Interviewer: The target is an AAA+ ATPase domain-containing protein from a Planctomycetaceae bacterium.

Target sequence: MTFLPNGFTSVSELAAQIVKDTPRCEILGAHGVGKSSLLRALQSHLDQQSISNHLAYACGEFPHDGPPLKFAEVKLLLRESDVLFVDGFEQLSWWTRRRIIRYSEKHALALTIACHQTQGLPCLVHLAATETLVLKLVHSLQQAQEADEVVSASDVRELYQRFGNNVRELLFACYDLYEQRIATGQRTSSQ

Starting minibinder sequence: SEEHRELAAEILAEADGPLDDETLDDLIFGFFYLLGEMEKASGEERRELEAILEAIVRAHPRFFERLARSGAARRIRRYSRLFSASR

The two are predicted to dock like this:
């Protein structure tokens, strides 16, 4: 299942799939497309259903400076929860990731991971950057720099049509445009 | 590489501890993964991997004995230089 720009799957439907159909699955998507928010929404939904769950972070929540989650910790969490969610799964070593997946399979334990490249589990959903999400990201990045809106909403929409859900390339293109306009003195180009 | 050294360190550390069958299966898989990487590598990377694998075999005779019983004895024997220190 994937999210489409104009289509979507509800949180309740995804939670039902985790519980019934795909107990070991992955949420795919680039950084910043809402994987963490979806995990928390799934947690809230499972809580309402009295289904125990835990969300673990591979290297700490933020700013990602905690020690890596260890396999021994994951084993306990998998056994103590009806569903274990792991955010930032790819930050774990290849070895630890393999052990977690194999353990969950061998013991029929429920594991949902967030990743930006597939880890070989059934895909629960593929989150893509929406135009709205990318507009929000670019706006936030320019606000963090205390800059005027050098890259306009119309610039972002144009780039979105060319790059779609390739968020990395889209943000690189936005950054290139930003640098080009700062170097030439241009601030806003759209009409 | 750093990933290979990290895996080797984990194998060595866990081989010193209690070796239930699940842990041993994981360590055996990790060892054969490194062996496969050595088989693909050349030059400095290959020499590093050879040293890592030799260190693992030398550090833990019980682990090597379990490797021999794992049904991969023919593959292990092919690299007898790496395992000569354990016999």
């Amino acid at each position: 299942m994937t999210f489409l720009p104009n289509g979507f799957t509800s949180v309740s439907e995804l939670a039902a799939q985790i519980v019934k159909d795909t107990p070991r699955c992955e949420i795919l998507g680039a950084h910043g497309v809402g994987k963490s928010s979806l995990l928390r929404a799934l947690q809230s939904h499972l809580d309402q259903q009295s289904i125990s769950n835990h969300l673990a972070y591979a290297c700490g929540e933020f700013p990602h400076d905690g020690p890596p989650l260890k396999f021994a910790e994951v084993k306990l969490l998998l056994r103590e929860s009806d569903v274990l969610f792991v955010d930032g799964f790819e930050q774990l070593s290849w070895w630890t990731r393999r052990r977690i997946i194999r353990y969950s399979e061998k013991h029929a334990l429920a594991l949902t991971i967030a990743c930006h490249q597939t880890q070989g589990l059934p895909c629960l959903v593929h989150l893509a950057a929406t135009e709205t999400l990318v507009l929000k990201l670019v706006h936030s990045l320019q606000q963090a720099q205390e800059a005027d809106e050098v890259v306009s909403a119309s610039d972002v929409r144009e780039l979105y049509q060319r790059f779609g859900n390739n968020v990395r390339e889209l943000l690189f293109a936005c950054y290139d445009l930003y640098e080009q306009r700062i170097a030439t003195g241009q601030r806003t180009s759209s009409q | 590489s750093e990933e290979h050294r990290e895996l080797a360190a984990e194998i060595l550390a866990e081989a010193d501890g209690p070796l239930d069958d699940e842990t041993l299966d994981d360590l055996i898989f990790g060892f054969f993964y490194l062996l496969g990487e050595m088989e693909k590598a050349s030059g400095e990377e290959r020499r590093e991997l050879e040293a890592i694998l030799e260190a693992i075999v030398r550090a833990h005779p019980r682990f090597f004995e379990r490797l021999a019983r794992s049904g991969a004895a023919r593959r292990i024997r092919r690299y007898s230089r790496l395992f000569s220190a354990s016999r």

Designer: Every structure and binding effect here is computed, not measured.

Interviewer: The first trial pairs E14D with L27I. The binder's E14, in helix 1, forms a salt bridge with the target's R99, while L27, in helix 2, grazes the target's W95. Predict the consequence for target engagement.

Designer: Probably weaker engagement, so the starting design stays. No reliable bound arrangement emerges. Aspartate keeps the charge but is one carbon shorter and may not reach R99, though either edit could be responsible.

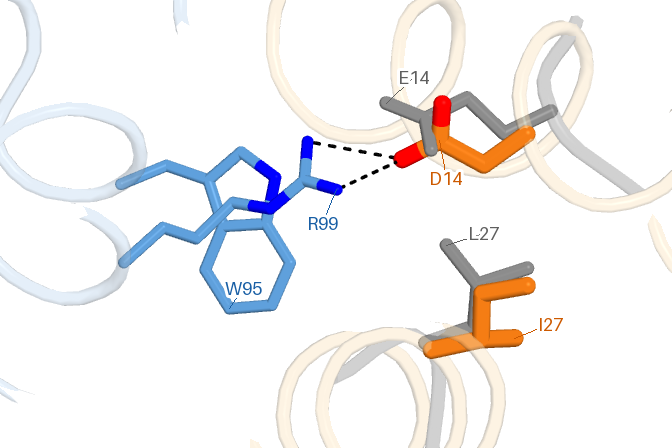
E14D and L27I beside the target's W95 and R99, with old side chains gray, new ones orange and target residues blue. These views use one predicted model apiece and draw its polar contacts as dashes; the text counts only contacts that most of the models share.

Interviewer: The binder's D26, in helix 2, rests against the target's W95 and R99 and pairs with R99's charge. I'm tempted to drop D26Y from the panel. Would that mean missing a better predicted binder?

Designer: No, drop it; predicted binding declines, and the binder's placement becomes uncertain. Tyrosine probably hurts by putting a bulky, neutral ring where a small acid complements arginine.

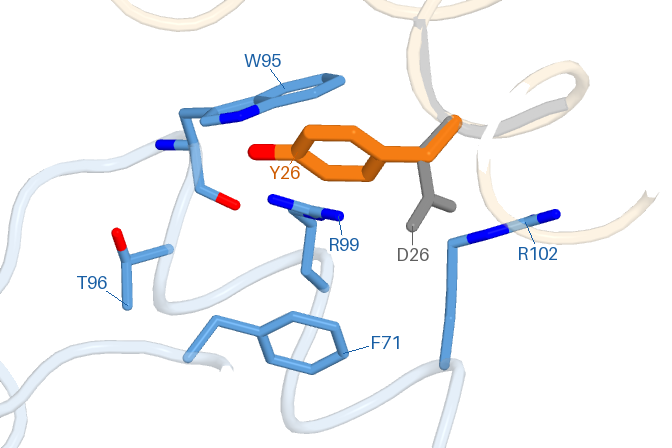
D26Y laid onto the earlier design's pose, near the target's W95, R99 and R102.

Interviewer: Next, E14D comes with E22Y. The binder's E14 bridges to R99, and its E22, in helix 2, lies against the target's K106, forming a salt bridge there and a hydrogen bond to H107. Assess whether the pair damages predicted binding.

Designer: It does; modelled binding suffers, with no dependable complex to inspect. Tyrosine cannot replace the charge pairing with K106. E14D also appears in both weaker pairs, which makes it suspect without isolating it.

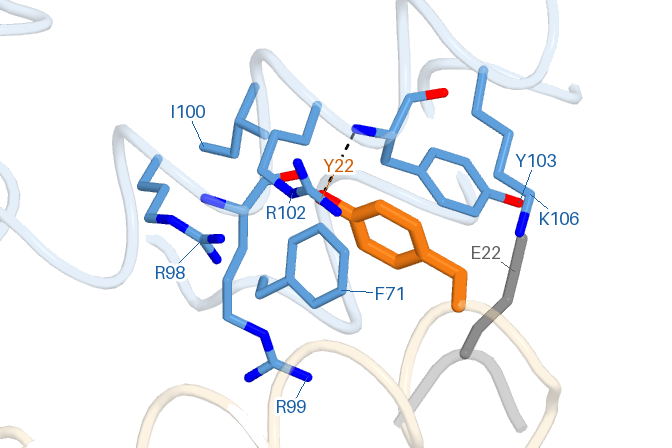
E22Y with the target's R102, Y103 and K106 nearby.

Interviewer: The binder's E6, in helix 1, has no lasting contact with the target, and L27 brushes W95. Does the variant with E6R and L27I lose predicted affinity?

Designer: No, it is predicted to gain affinity, and it becomes the best design so far. R6 hydrogen-bonds to the backbone of the target's Q91 and leans on S93, while I27 still only brushes W95. The binder's I11 and E14 now touch W95, and its E10 trades a hydrogen bond to W95 for one to S93. Arginine's long reach plausibly anchors helix 1 to that target loop, but the edits share the credit.

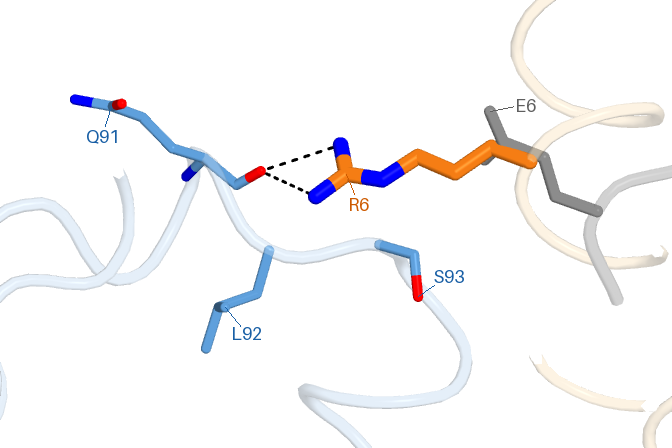
E6R alongside the target's Q91, L92 and S93.

Interviewer: Now D26Y on this background. Here the binder's D26 sits against W95 and R99, hydrogen-bonds to W95 through its backbone, and forms salt bridges with the target's R98 and R99. Tell me whether the edit leaves predicted binding better or worse than in the best design so far.

Designer: Much worse in the prediction, which finds no convincing way to dock it. Tyrosine has now set back both backgrounds, suggesting that this arginine-rich patch needs a compact acid.

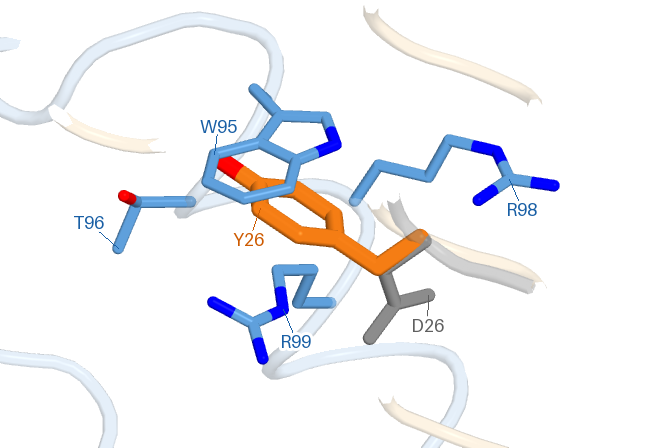
D26Y superimposed on the earlier design's pose, with the target's W95, R98 and R99.

Interviewer: The binder's E10, in helix 1, hydrogen-bonds to the target's S93 and T96 and lies against W95, which I27 touches lightly. Predicted gain, loss or no change from E10G with I27V?

Designer: A large predicted loss, without a trustworthy bound structure. Glycine removes the side chain that spans those target residues and can loosen a helix. That seems likelier to matter than trimming I27, though the effects aren't separated.

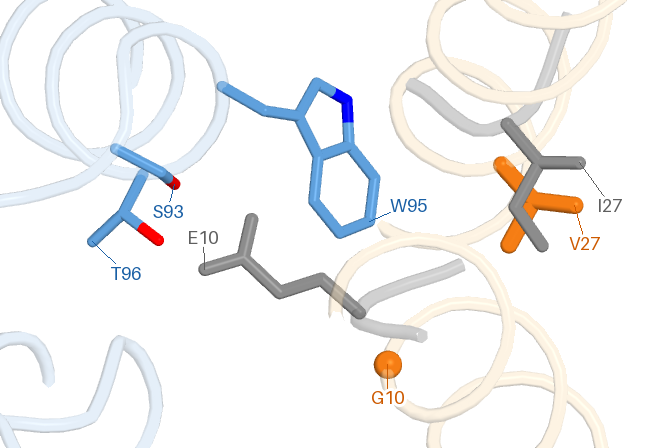
E10G and I27V near the target's S93, W95 and T96.

Interviewer: The binder's A51, in helix 3, and F63, in helix 4, make no regular contact with the target. Predict the consequence of A51R with F63L for engagement.

Designer: Probably stronger engagement, and both are carried forward. Neither new residue settles against the target, so the contacts don't explain the gain.

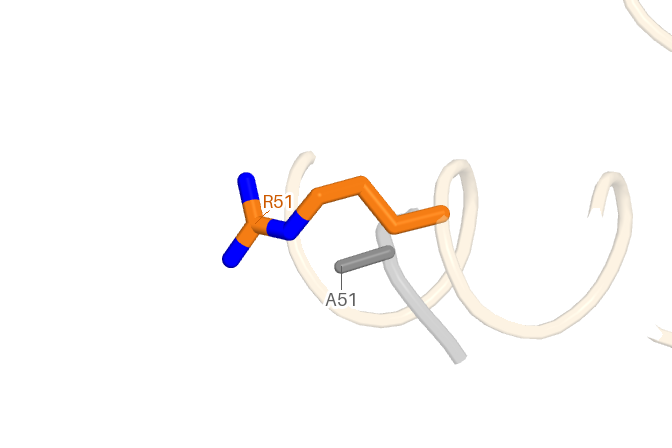
A51R, with no target residue close enough to be drawn.

Interviewer: The binder's L7, in helix 1, nestles against the target's W94 and W95. Would dropping L7I mean missing a better predicted binder?

Designer: Yes, keep it; it is predicted to bind better and joins the best design so far. I7 touches only W95. The binder's E3 gives up its earlier contacts with W94, instead hydrogen-bonding to that residue's backbone and resting on S93, while E22 no longer lies snugly against K106. Isoleucine branches closer to the backbone, which may let helix 1 seat itself more comfortably.

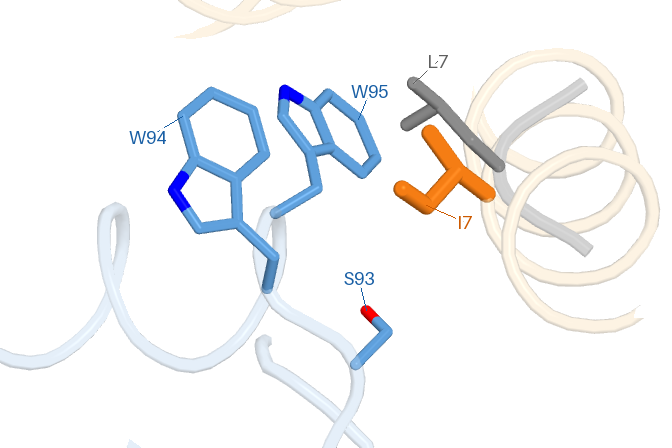
L7I next to the target's S93, W94 and W95.

Interviewer: Take E10Y with G30F. The binder's E10 bonds to S93 and T96 and touches W95, and its G30, in helix 2, just skims W95. Assess whether these damage predicted binding.

Designer: They do; modelled binding suffers badly, and the complex cannot be placed with confidence. Added rings might seem natural partners for tryptophan, but they may crowd W95, and the glutamate's hydrogen bonding is probably disrupted too.

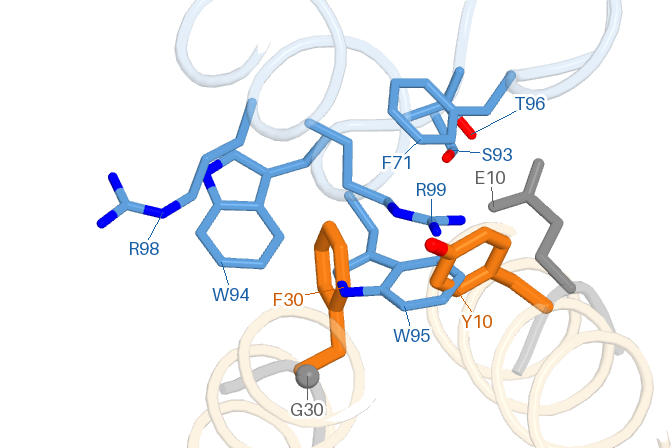
E10Y and G30F laid onto the earlier design's pose, around the target's S93, W94, W95 and T96.

Interviewer: In helix 1, the binder's E3 touches S93 and bonds to W94's backbone, and E10 holds S93, W95 and T96. Does combining E3I and E10R lose predicted affinity?

Designer: Yes, much of the predicted affinity is lost, leaving no credible binding geometry. Isoleucine's side chain cannot hydrogen-bond, and arginine reverses the charge at position 10 beside an already positive target surface. Either could contribute.

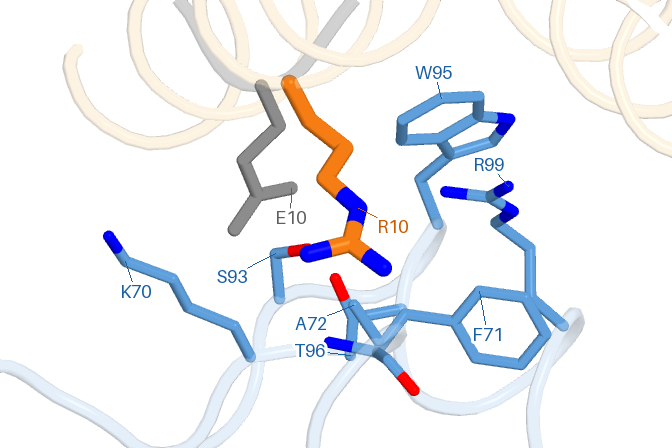
E10R overlaid on the earlier design's pose, near the target's S93, W95, T96 and R99.

Interviewer: The binder's D16, in helix 1, has no persistent target partner. Tell me whether D16E leaves predicted binding better or worse.

Designer: Better, by the prediction, so it is kept. E16 has no such partner either. Glutamate generally suits helices better than aspartate, so it may steady the binder, but the contacts offer no explanation.

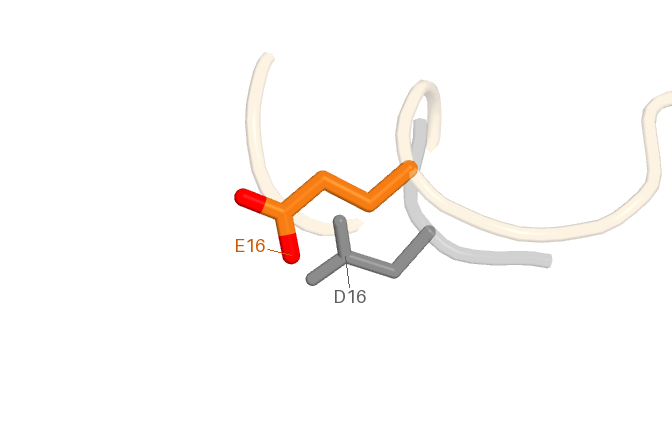
D16E, with no target residue within drawing range.

Interviewer: Now E10R with T23S. The binder's E10 still meets S93, W95 and T96, and its T23, in helix 2, glances off the target's R99. Predicted gain, loss or no change?

Designer: A large computed loss, again with no clear docking. T23S removes only a methyl group at a marginal contact, so suspicion falls mainly on E10R, although it is never tried alone.

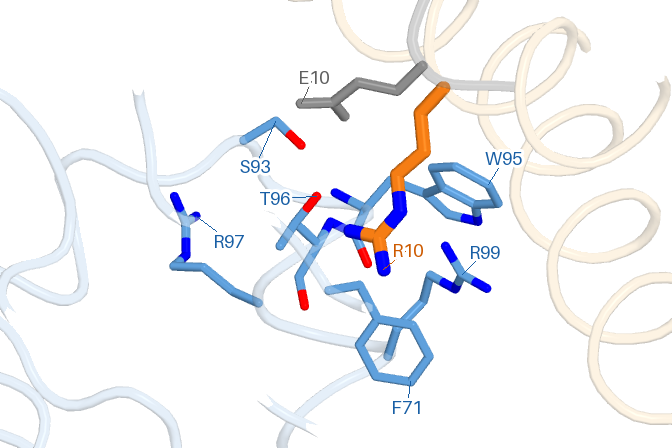
E10R placed on the earlier design's pose, among the target's S93, W95, T96 and R99.

Interviewer: The binder's A72 sits in a loop without consistently touching the target. Predict the consequence of A72Y for engagement.

Designer: Probably no change in engagement, and the edit is not kept. The tyrosine finds no target partner, so its extra surface seems to go unused.

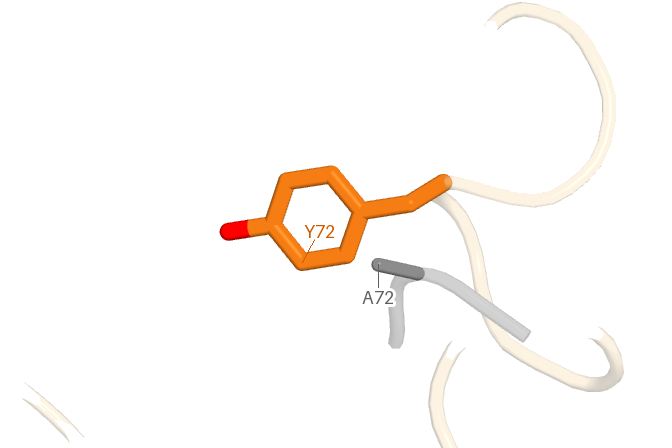
A72Y, with no target residue near enough to show.

Interviewer: The binder's E10 bonds to S93 and T96, E14 bridges to R99, and both lie against W95. I'm tempted to drop E10N with E14I. Would I miss a better predicted binder?

Designer: No, drop it; predicted binding declines sharply, and no bound arrangement is reliable. Asparagine can hydrogen-bond but is shorter and neutral, and isoleucine cannot form a salt bridge. Glycine, tyrosine, arginine and asparagine at position 10 all accompany large losses, suggesting that glutamate's length and charge both matter, though each comes with another edit.

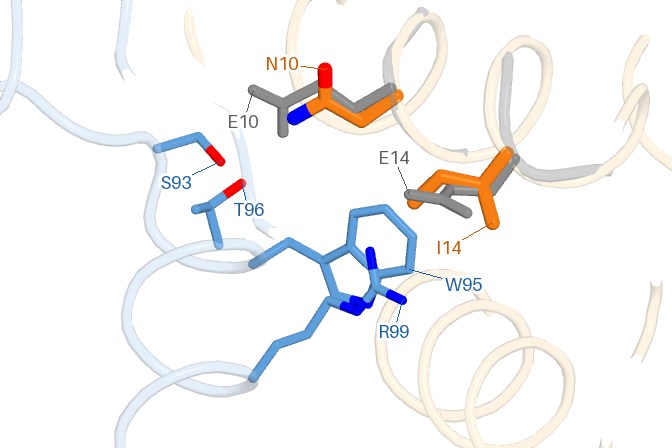
E10N and E14I laid over the earlier design's pose, by the target's S93, W95, T96 and R99.

Interviewer: The binder's F29, in helix 2, spreads across the target's W94, W95, R98, R99 and R102. Its F64, in helix 4, has no stable target contact. Assess whether F29L with F64R damages predicted binding.

Designer: It doesn't; modelled binding improves, and both enter the best design so far. L29 touches just W94 and R102, the binder's D26 gains a salt bridge with R102, and R64 stays off the interface. The smaller leucine may make room for that charge pair, but F64R could also help through the binder's fold.

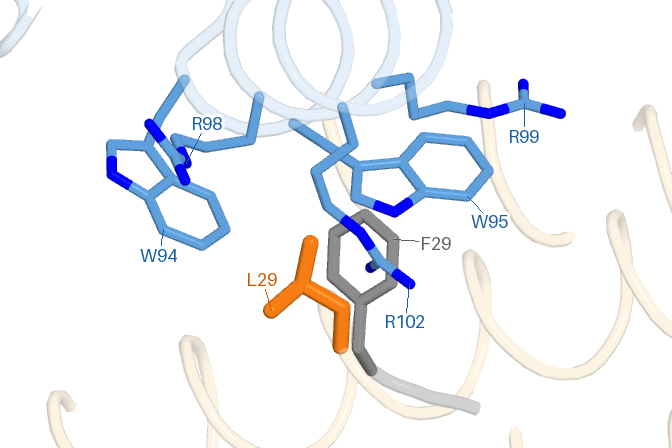
F29L amid the target's W94, W95, R98, R99 and R102.

Interviewer: The binder's A68, in helix 4, and S86, in a loop, have no sustained contact with the target. Does A68L with S86A lose predicted affinity?

Designer: No, computed affinity is about the same, and neither is adopted. The replacements don't engage the target either, which probably explains it.

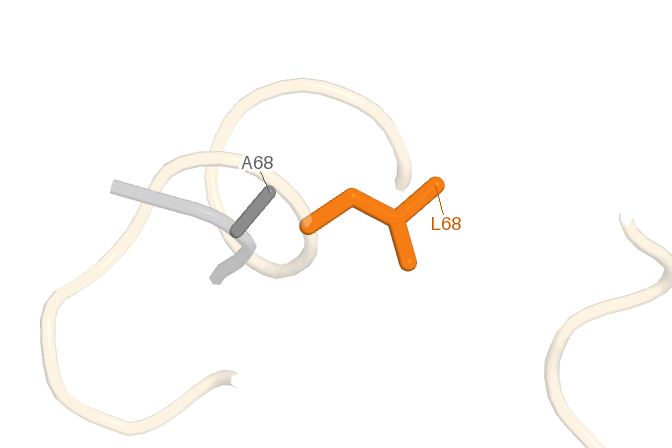
A68L from the paired variant, with no target residue close enough to draw.

Interviewer: And A68L alone, at that same position off the interface? Tell me whether predicted binding is better or worse.

Designer: Neither; predicted binding looks about equal, so alanine stays. L68 again gains no contact, and the paired result is unlikely to hide large opposing effects.

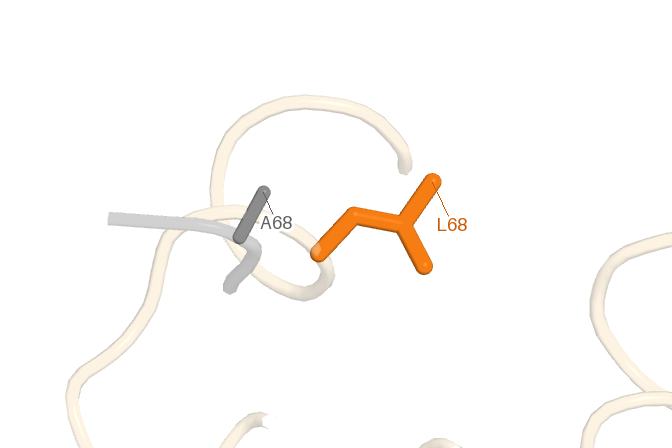
A68L alone, with no target residue in drawing range.

Interviewer: The binder's Y79, in helix 5, has no regular target partner, and nor does S86. Predicted gain, loss or no change from Y79H with S86A?

Designer: No predicted change to speak of, so neither is kept. H79 and A86 also remain outside the interface, where their chemistry apparently matters little.

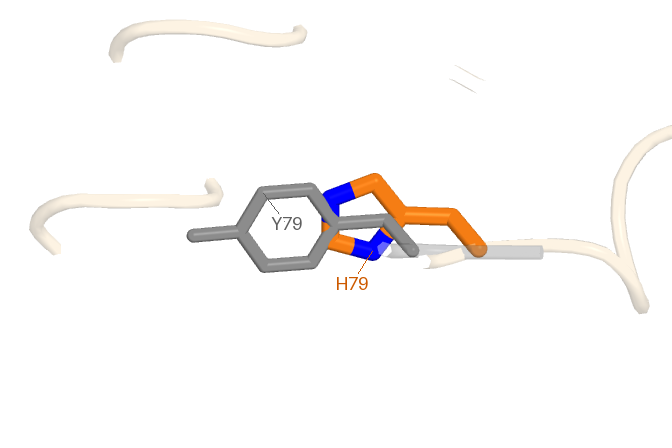
Y79H, with no target residue close enough to appear.

Interviewer: Which design comes out best overall?

Designer: The one carrying E6R, L7I, D16E, L27I, F29L, A51R, F63L and F64R. It is predicted to bind far better than the start, with a confidently modelled interface.

Final sequence: SEEHRRIAAEILAEAEGPLDDETLDDIILGFFYLLGEMEKASGEERRELERILEAIVRAHPRLRERLARSGAARRIRRYSRLFSASR

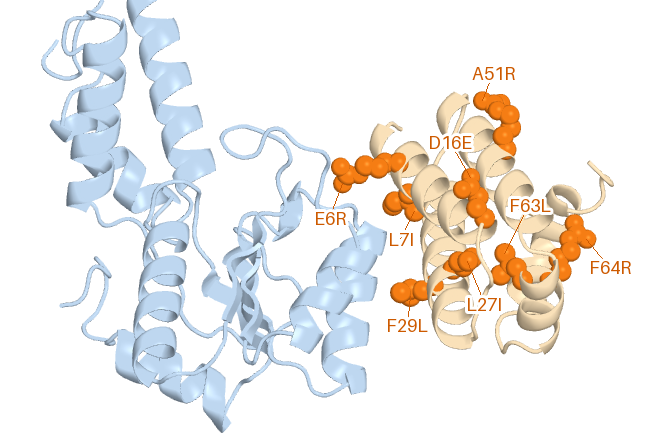
The whole final complex, with the target pale blue, the binder pale orange and side chains that differ from the start as orange spheres.

Interviewer: What does this target want from a binder?

Designer: The predictions favor helices 1 and 2 surrounding the target's W95 with moderate-sized hydrophobic groups and meeting its positive residues with acids. The binder's I7, I11 and I27 lie against W95, while L29 and Y33 cover W94.

Among the acids, the predictions favor a compact D26 for the target's R99 and R102, the best isolated case, and glutamates at 10 for S93 and T96, at 14 for R99, and at 22 for K106 and H107. The binder's E3 and R6 add hydrogen bonds to the target's backbone at W94 and Q91.

The predictions argue against shortening, neutralizing or reversing the central acids, and against variants that add aromatic rings at binder positions 10, 22, 26 or 30, though most of that evidence comes from paired edits. Some changes away from the interface also help, but the favored core is close aliphatic contact with the tryptophans, flanked by acids that reach their partners.